A binder to this site on RecQ-mediated genome instability protein 2, from Acanthomorphata, had to cover hydrophobic side chains on exposed strands while accommodating the charged and polar groups around them. The candidate was a 112-residue nanobody. All structures and outcomes here were computed, and none was measured in a laboratory.

Target sequence: MNTATGERKRPPPVKVLSGQLRTAKENRGKADSGDGWSVKLGKGRSLAVSLVWMQGTVVEVQIDRNTVLLMDETGTFGVQGVNSIPKGKPCLSQGKYVMVMGVILAVSPEPVIRAVKMADLSELAALHRRMWKLEVEELQQLLA

Starting nanobody: EVQLVESGGGLVQAGGSLRLSCVASGINANLNYMAWYRQPPGNERDWVATIIRGYIQYADSVKGRFTVSRDNAKNTLYLQMNSLEPEDTATYYCWDRYRNIWGQGTLVTVSS

Numbering is sequential along each chain, with no antibody scheme. In the starting model, the binder's CDR2 residues Ile52, Tyr55 and Gln57 covered target Val59, Leu69 and Met71, while its Tyr33 and Arg53 engaged target Glu60. CDR3 met the target loop carrying Pro109 and Glu110. Each mutant was made from, and compared with, the best design so far, called the incumbent.

The takeaway for R53W with R97N was that predicted binding deteriorated sharply. Binder Arg53 had formed a salt bridge with target Glu60 and a hydrogen bond with Gln94, while Arg97 in CDR3 had paired with target Glu110 and rested on Leu69. The mutant gave up both salt bridges and could not be placed reliably.

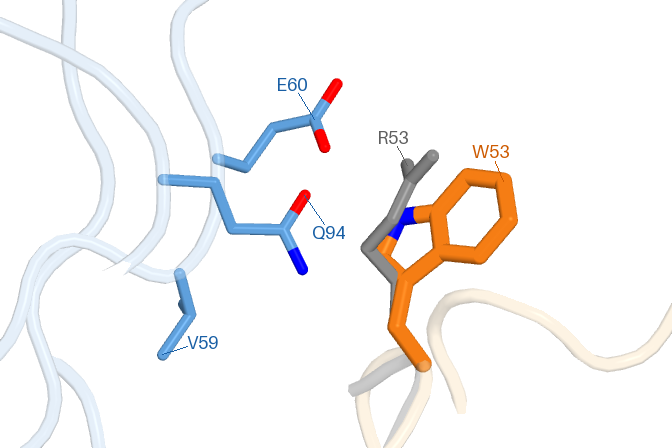
R53W beside target Val59, Glu60 and Gln94, with the old side chain gray, the new one orange and the target's residues blue. The close-ups each come from a single predicted structure, whose polar contacts are dashed; the text follows the consensus of the predictions, so the two can differ.

R53M alone greatly lowered the binder's predicted affinity, and no dependable pose emerged. Methionine kept much of arginine's length but lacked its polar tip, which suggested that target Glu60 and Gln94 suited a polar neighbor.

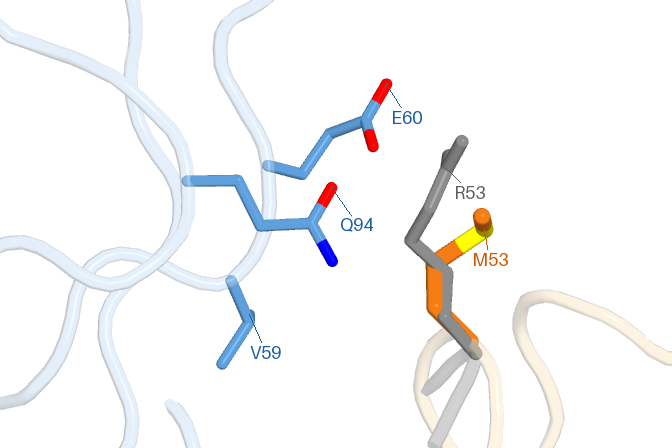
R53M beside target Val59, Glu60 and Gln94.

For W95K with R97Y, the computed verdict was strongly detrimental. Binder Trp95 had lain against target Pro109 and Glu110, and Arg97 had supplied the salt bridge to that glutamate. The pose became uncertain, so a lysine nearby apparently could not make up for the two losses.

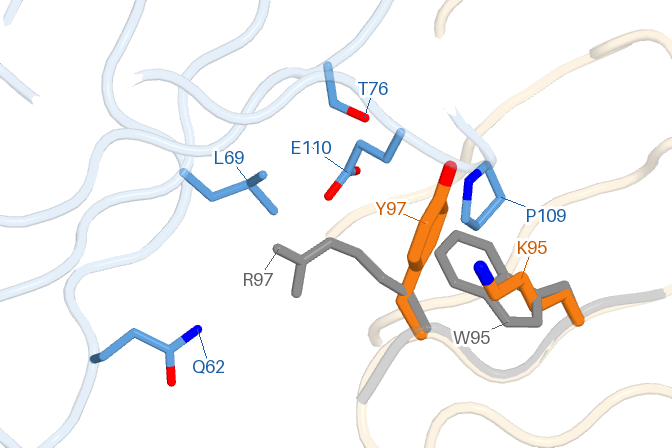
W95K and R97Y near target Leu69, Pro109 and Glu110.

The computation for Y55L gave weaker binding to the target. Binder Tyr55 had spanned target Thr57, Val59, Met71 and Gln94, whereas the leucine mutant had no clear placement. Hydrophobicity alone seemed insufficient here.

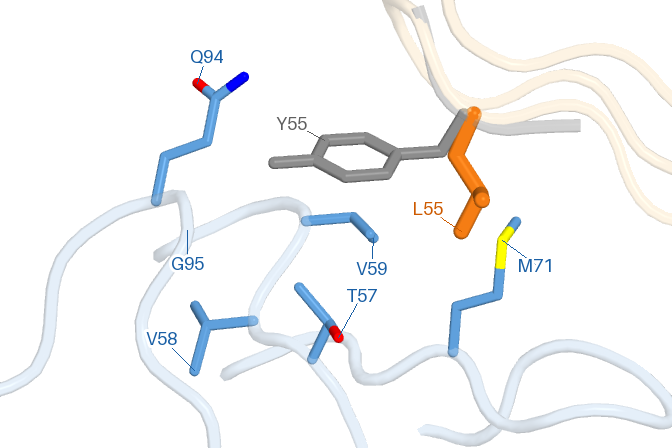
Y55L among target Thr57, Val59, Met71 and Gln94.

With I56A, modelled binding deteriorated badly. Binder Ile56 had only grazed target Met71, so its contacts did not explain why the pose became unreliable. It may have supported the shape of CDR2.

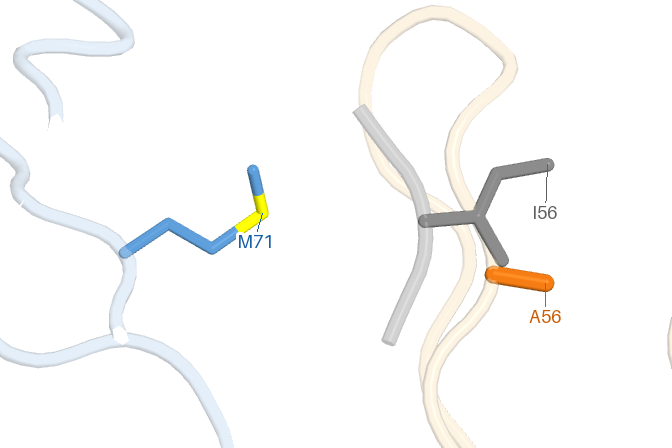
I56A near target Met71.

Y55F lowered the expected affinity. Phenylalanine touched the same four target residues as tyrosine had, namely Thr57, Val59, Met71 and Gln94. The hydroxyl therefore appeared to matter, although no modelled hydrogen bond showed why.

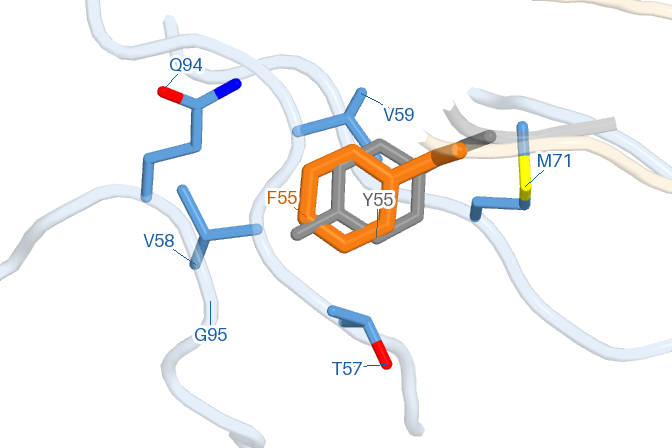
Y55F among target Thr57, Val59, Met71 and Gln94.

The prediction for I52V with Q57H was beneficial, and this mutant became the incumbent. Binder Val52 kept target Val59 and exchanged Leu69 for Glu60. Binder Gln57 had touched target Met71 and Glu73 and hydrogen-bonded to the backbone of Asp72 and Glu73; His57 instead lay against Val59 and Met71.

The pose shifted too. Binder Tyr37 left target Pro109 for Arg22, binder Glu44 traded its salt bridge with target Lys25 for contact with Thr23, and binder Trp47 reached target Met71. A better seat on the hydrophobic strands may have outweighed the lost polar bonds, but neither edit could be credited alone.

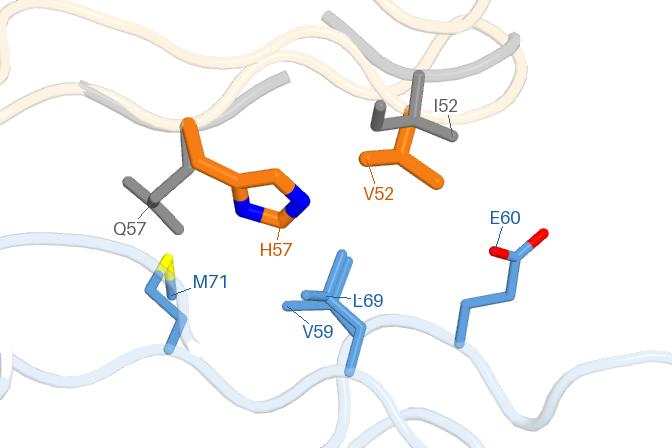
I52V and Q57H against target Val59, Glu60, Leu69 and Met71.

For Y55L with W95R, computed binding was much weaker. In the incumbent, binder Tyr55 only brushed target Gln94, while Trp95 still covered target Pro109 and Glu110. The mutant found no convincing pose. Aromatic rings sit well on proline, so losing tryptophan plausibly hurt, though Y55L had already been unfavorable by itself.

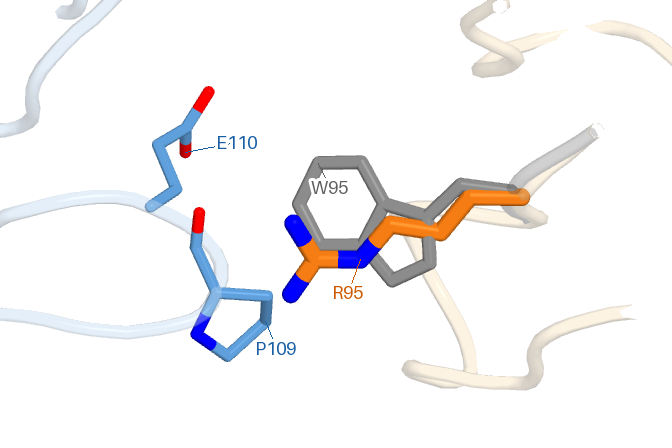
W95R beside target Pro109 and Glu110.

The takeaway for N28S with V52L was that predicted binding deteriorated. Binder position 28, in CDR1, made no lasting target contact with either side chain. Binder Leu52 retained target Val59 but lost Glu60, hinting that the larger residue fitted less well, although an indirect effect of N28S remained possible.

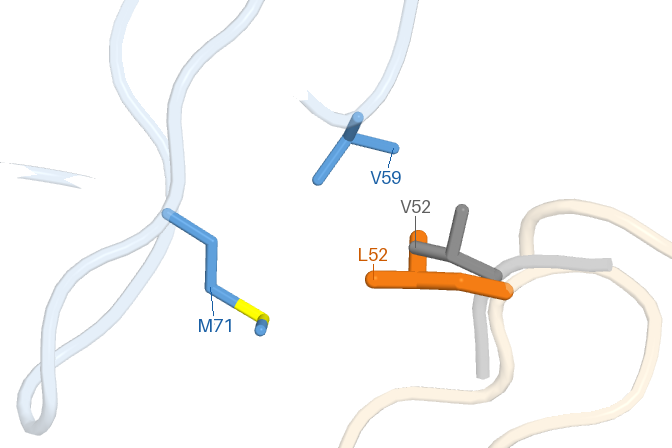
V52L near target Val59 and Met71.

Together, Y55T and R97Y lowered modelled affinity steeply and left the pose unresolved. Binder Tyr55 had been only lightly engaged, but Arg97 had contacted target Leu69 and paired with Glu110. Tyrosine could not supply that charge, a likely cost that could not be separated from the loss of the ring at 55.

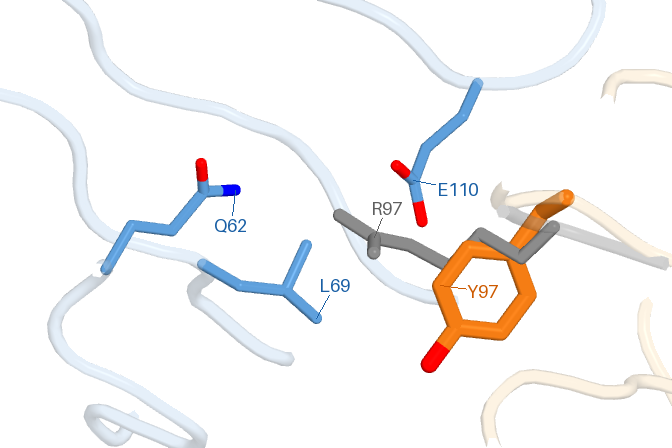
R97Y near target Gln62, Leu69 and Glu110.

For G54K with H57T, the computed verdict was beneficial, and both edits were carried forward. Binder position 54 had no persistent target contact before or after. Binder Thr57 kept target Met71 and touched Gly75 in place of Val59. The pose moved again: binder Tyr37 hydrogen-bonded to target Arg22 and regained both its packing and its backbone hydrogen bond at Pro109, while binder Glu44 and Trp47 lost target Thr23 and Met71, respectively. The compact threonine may have allowed this seating, or replacing glycine may have changed how CDR2 turned.

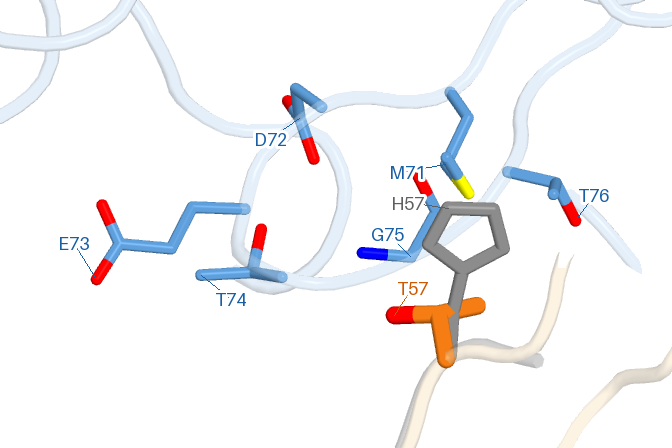
H57T along the target stretch from Met71 to Thr76.

The computation for Y55E gave far weaker binding. Binder Tyr55 had by now settled back onto target Val59, Met71 and Gln94, and the glutamate mutant could not be positioned with confidence. Its carboxylate was probably a poor substitute for a ring over this largely nonpolar patch.

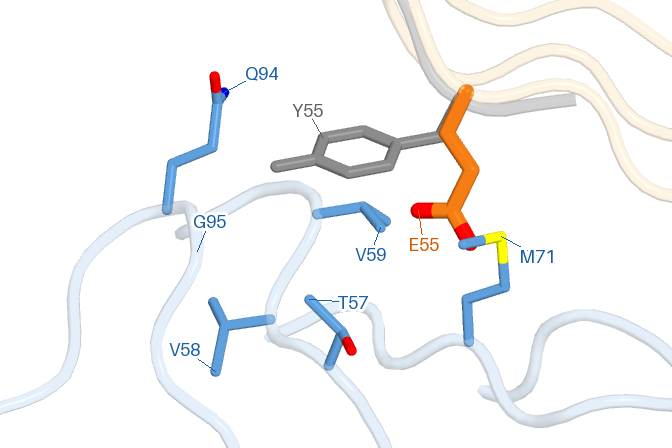
Y55E among target Thr57, Val59, Met71 and Gln94.

With R53N, predicted binding improved, and the edit joined the incumbent. Binder Arg53's salt bridge with target Glu60 gave way to a hydrogen bond from Asn53 to the backbone of target Val59. Positive charge at 53 was thus dispensable in this setting. Asparagine's amide could bond to a strand backbone in a way methionine could not, which may explain their different outcomes, though they were tried in different incumbents.

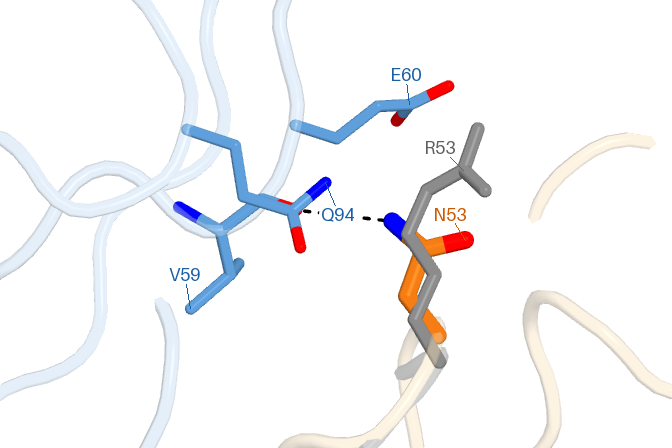
R53N beside target Val59, Glu60 and Gln94.

N53Y with Y98E lowered expected affinity by a wide margin, and no trustworthy pose remained. Binder Asn53 had supplied the bond to target Val59, while Tyr98 in CDR3 had no stable target contact. A bulky ring at 53 may have fitted poorly, in line with the earlier mutant containing R53W, but both came with a second edit.

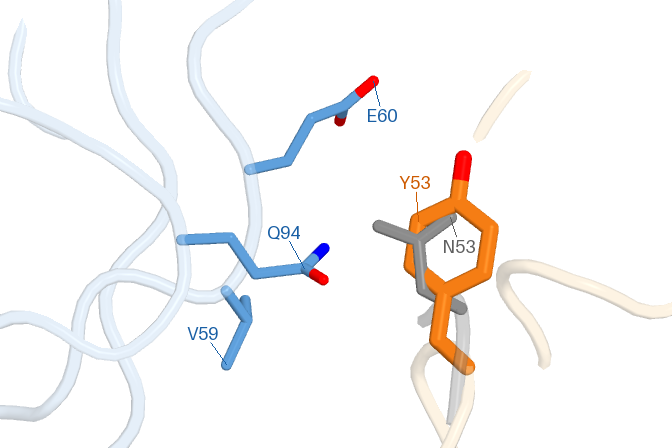
N53Y beside target Val59, Glu60 and Gln94.

Y55N was predicted to be strongly detrimental. The binder lost the ring that had covered target Val59, Met71 and Gln94, and its placement became doubtful. A short amide presumably offered too little nonpolar surface.

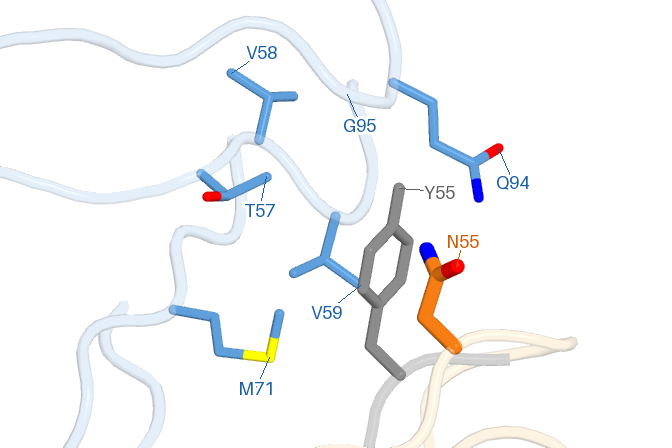
Y55N among target Thr57, Val59, Met71 and Gln94.

For Y55Q, computed binding was much weaker, again without a reliable pose. Glutamine's extra methylene did not replace tyrosine's contacts with that patch, suggesting that a broad, flat face mattered more than reach.

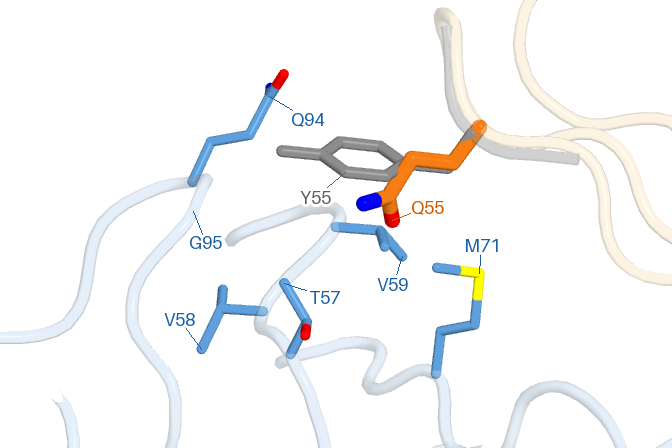
Y55Q among target Thr57, Val59, Met71 and Gln94.

The takeaway for Y33R was that predicted binding improved, and the edit was kept. In CDR1, binder Tyr33 had leaned on target Glu60 and hydrogen-bonded to it; Arg33 preserved the packing and formed a salt bridge. This probably helped by giving Glu60 the charged partner it had lost with R53N. Elsewhere, binder Val52 gained contact with target Glu60, Asn53 hydrogen-bonded to target Gln94, and Tyr98 reached target Gln62.

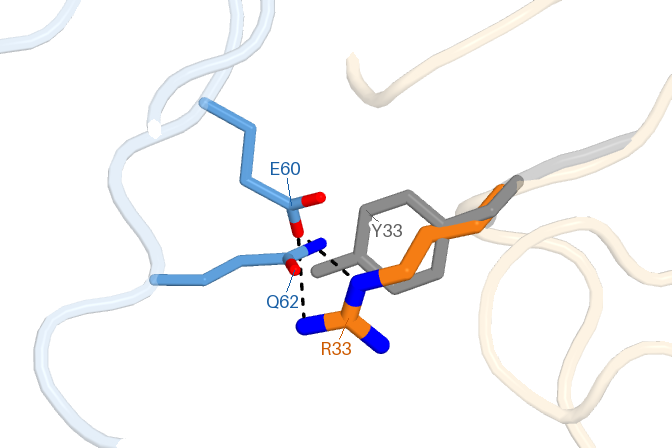
Y33R beside target Glu60 and Gln62.

That mutant was the best design overall, carrying Y33R, I52V, R53N, G54K and Q57T, the last by way of histidine. It was predicted to bind far better than the starting nanobody, and its interface was modelled with confidence.

Final nanobody: EVQLVESGGGLVQAGGSLRLSCVASGINANLNRMAWYRQPPGNERDWVATIVNKYITYADSVKGRFTVSRDNAKNTLYLQMNSLEPEDTATYYCWDRYRNIWGQGTLVTVSS

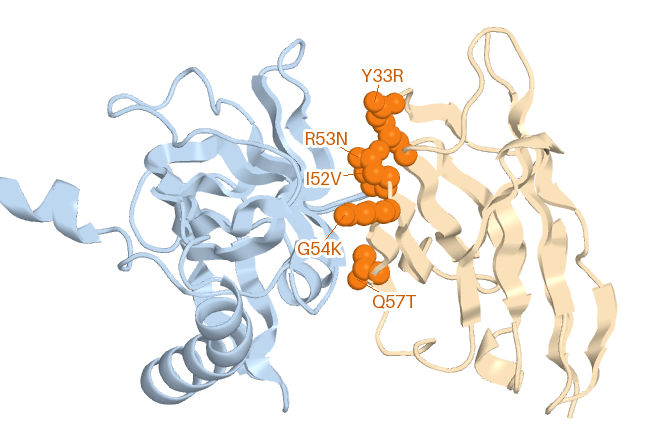
The final complex, with the target pale blue, the binder pale orange and the side chains that differ from the start as orange spheres.

The predictions favored a binder that covered the hydrophobic strands and gave two flanking glutamates an arginine each: binder Arg33 for target Glu60, and Arg97 for target Glu110. Over target Val59, Leu69 and Met71, they favored tyrosine at binder position 55, with compact valine at 52 and threonine at 57, although those two arrived in paired edits. Position 53 did best with a small polar amide able to bond to the target backbone. Binder Tyr37, Trp95 and Trp102 supplied aromatic faces around target Pro109, while Trp47 covered target Arg22, Thr74 and Gly75, and Tyr98 met target Gln62 and Arg65.

The predictions disfavored every replacement tried for binder Tyr55, even phenylalanine, as well as methionine at 53 and alanine at 56. Aromatics at 53, leucine at 52, basic residues at 95 and neutral residues at 97 also looked best avoided, though each was seen only alongside another edit.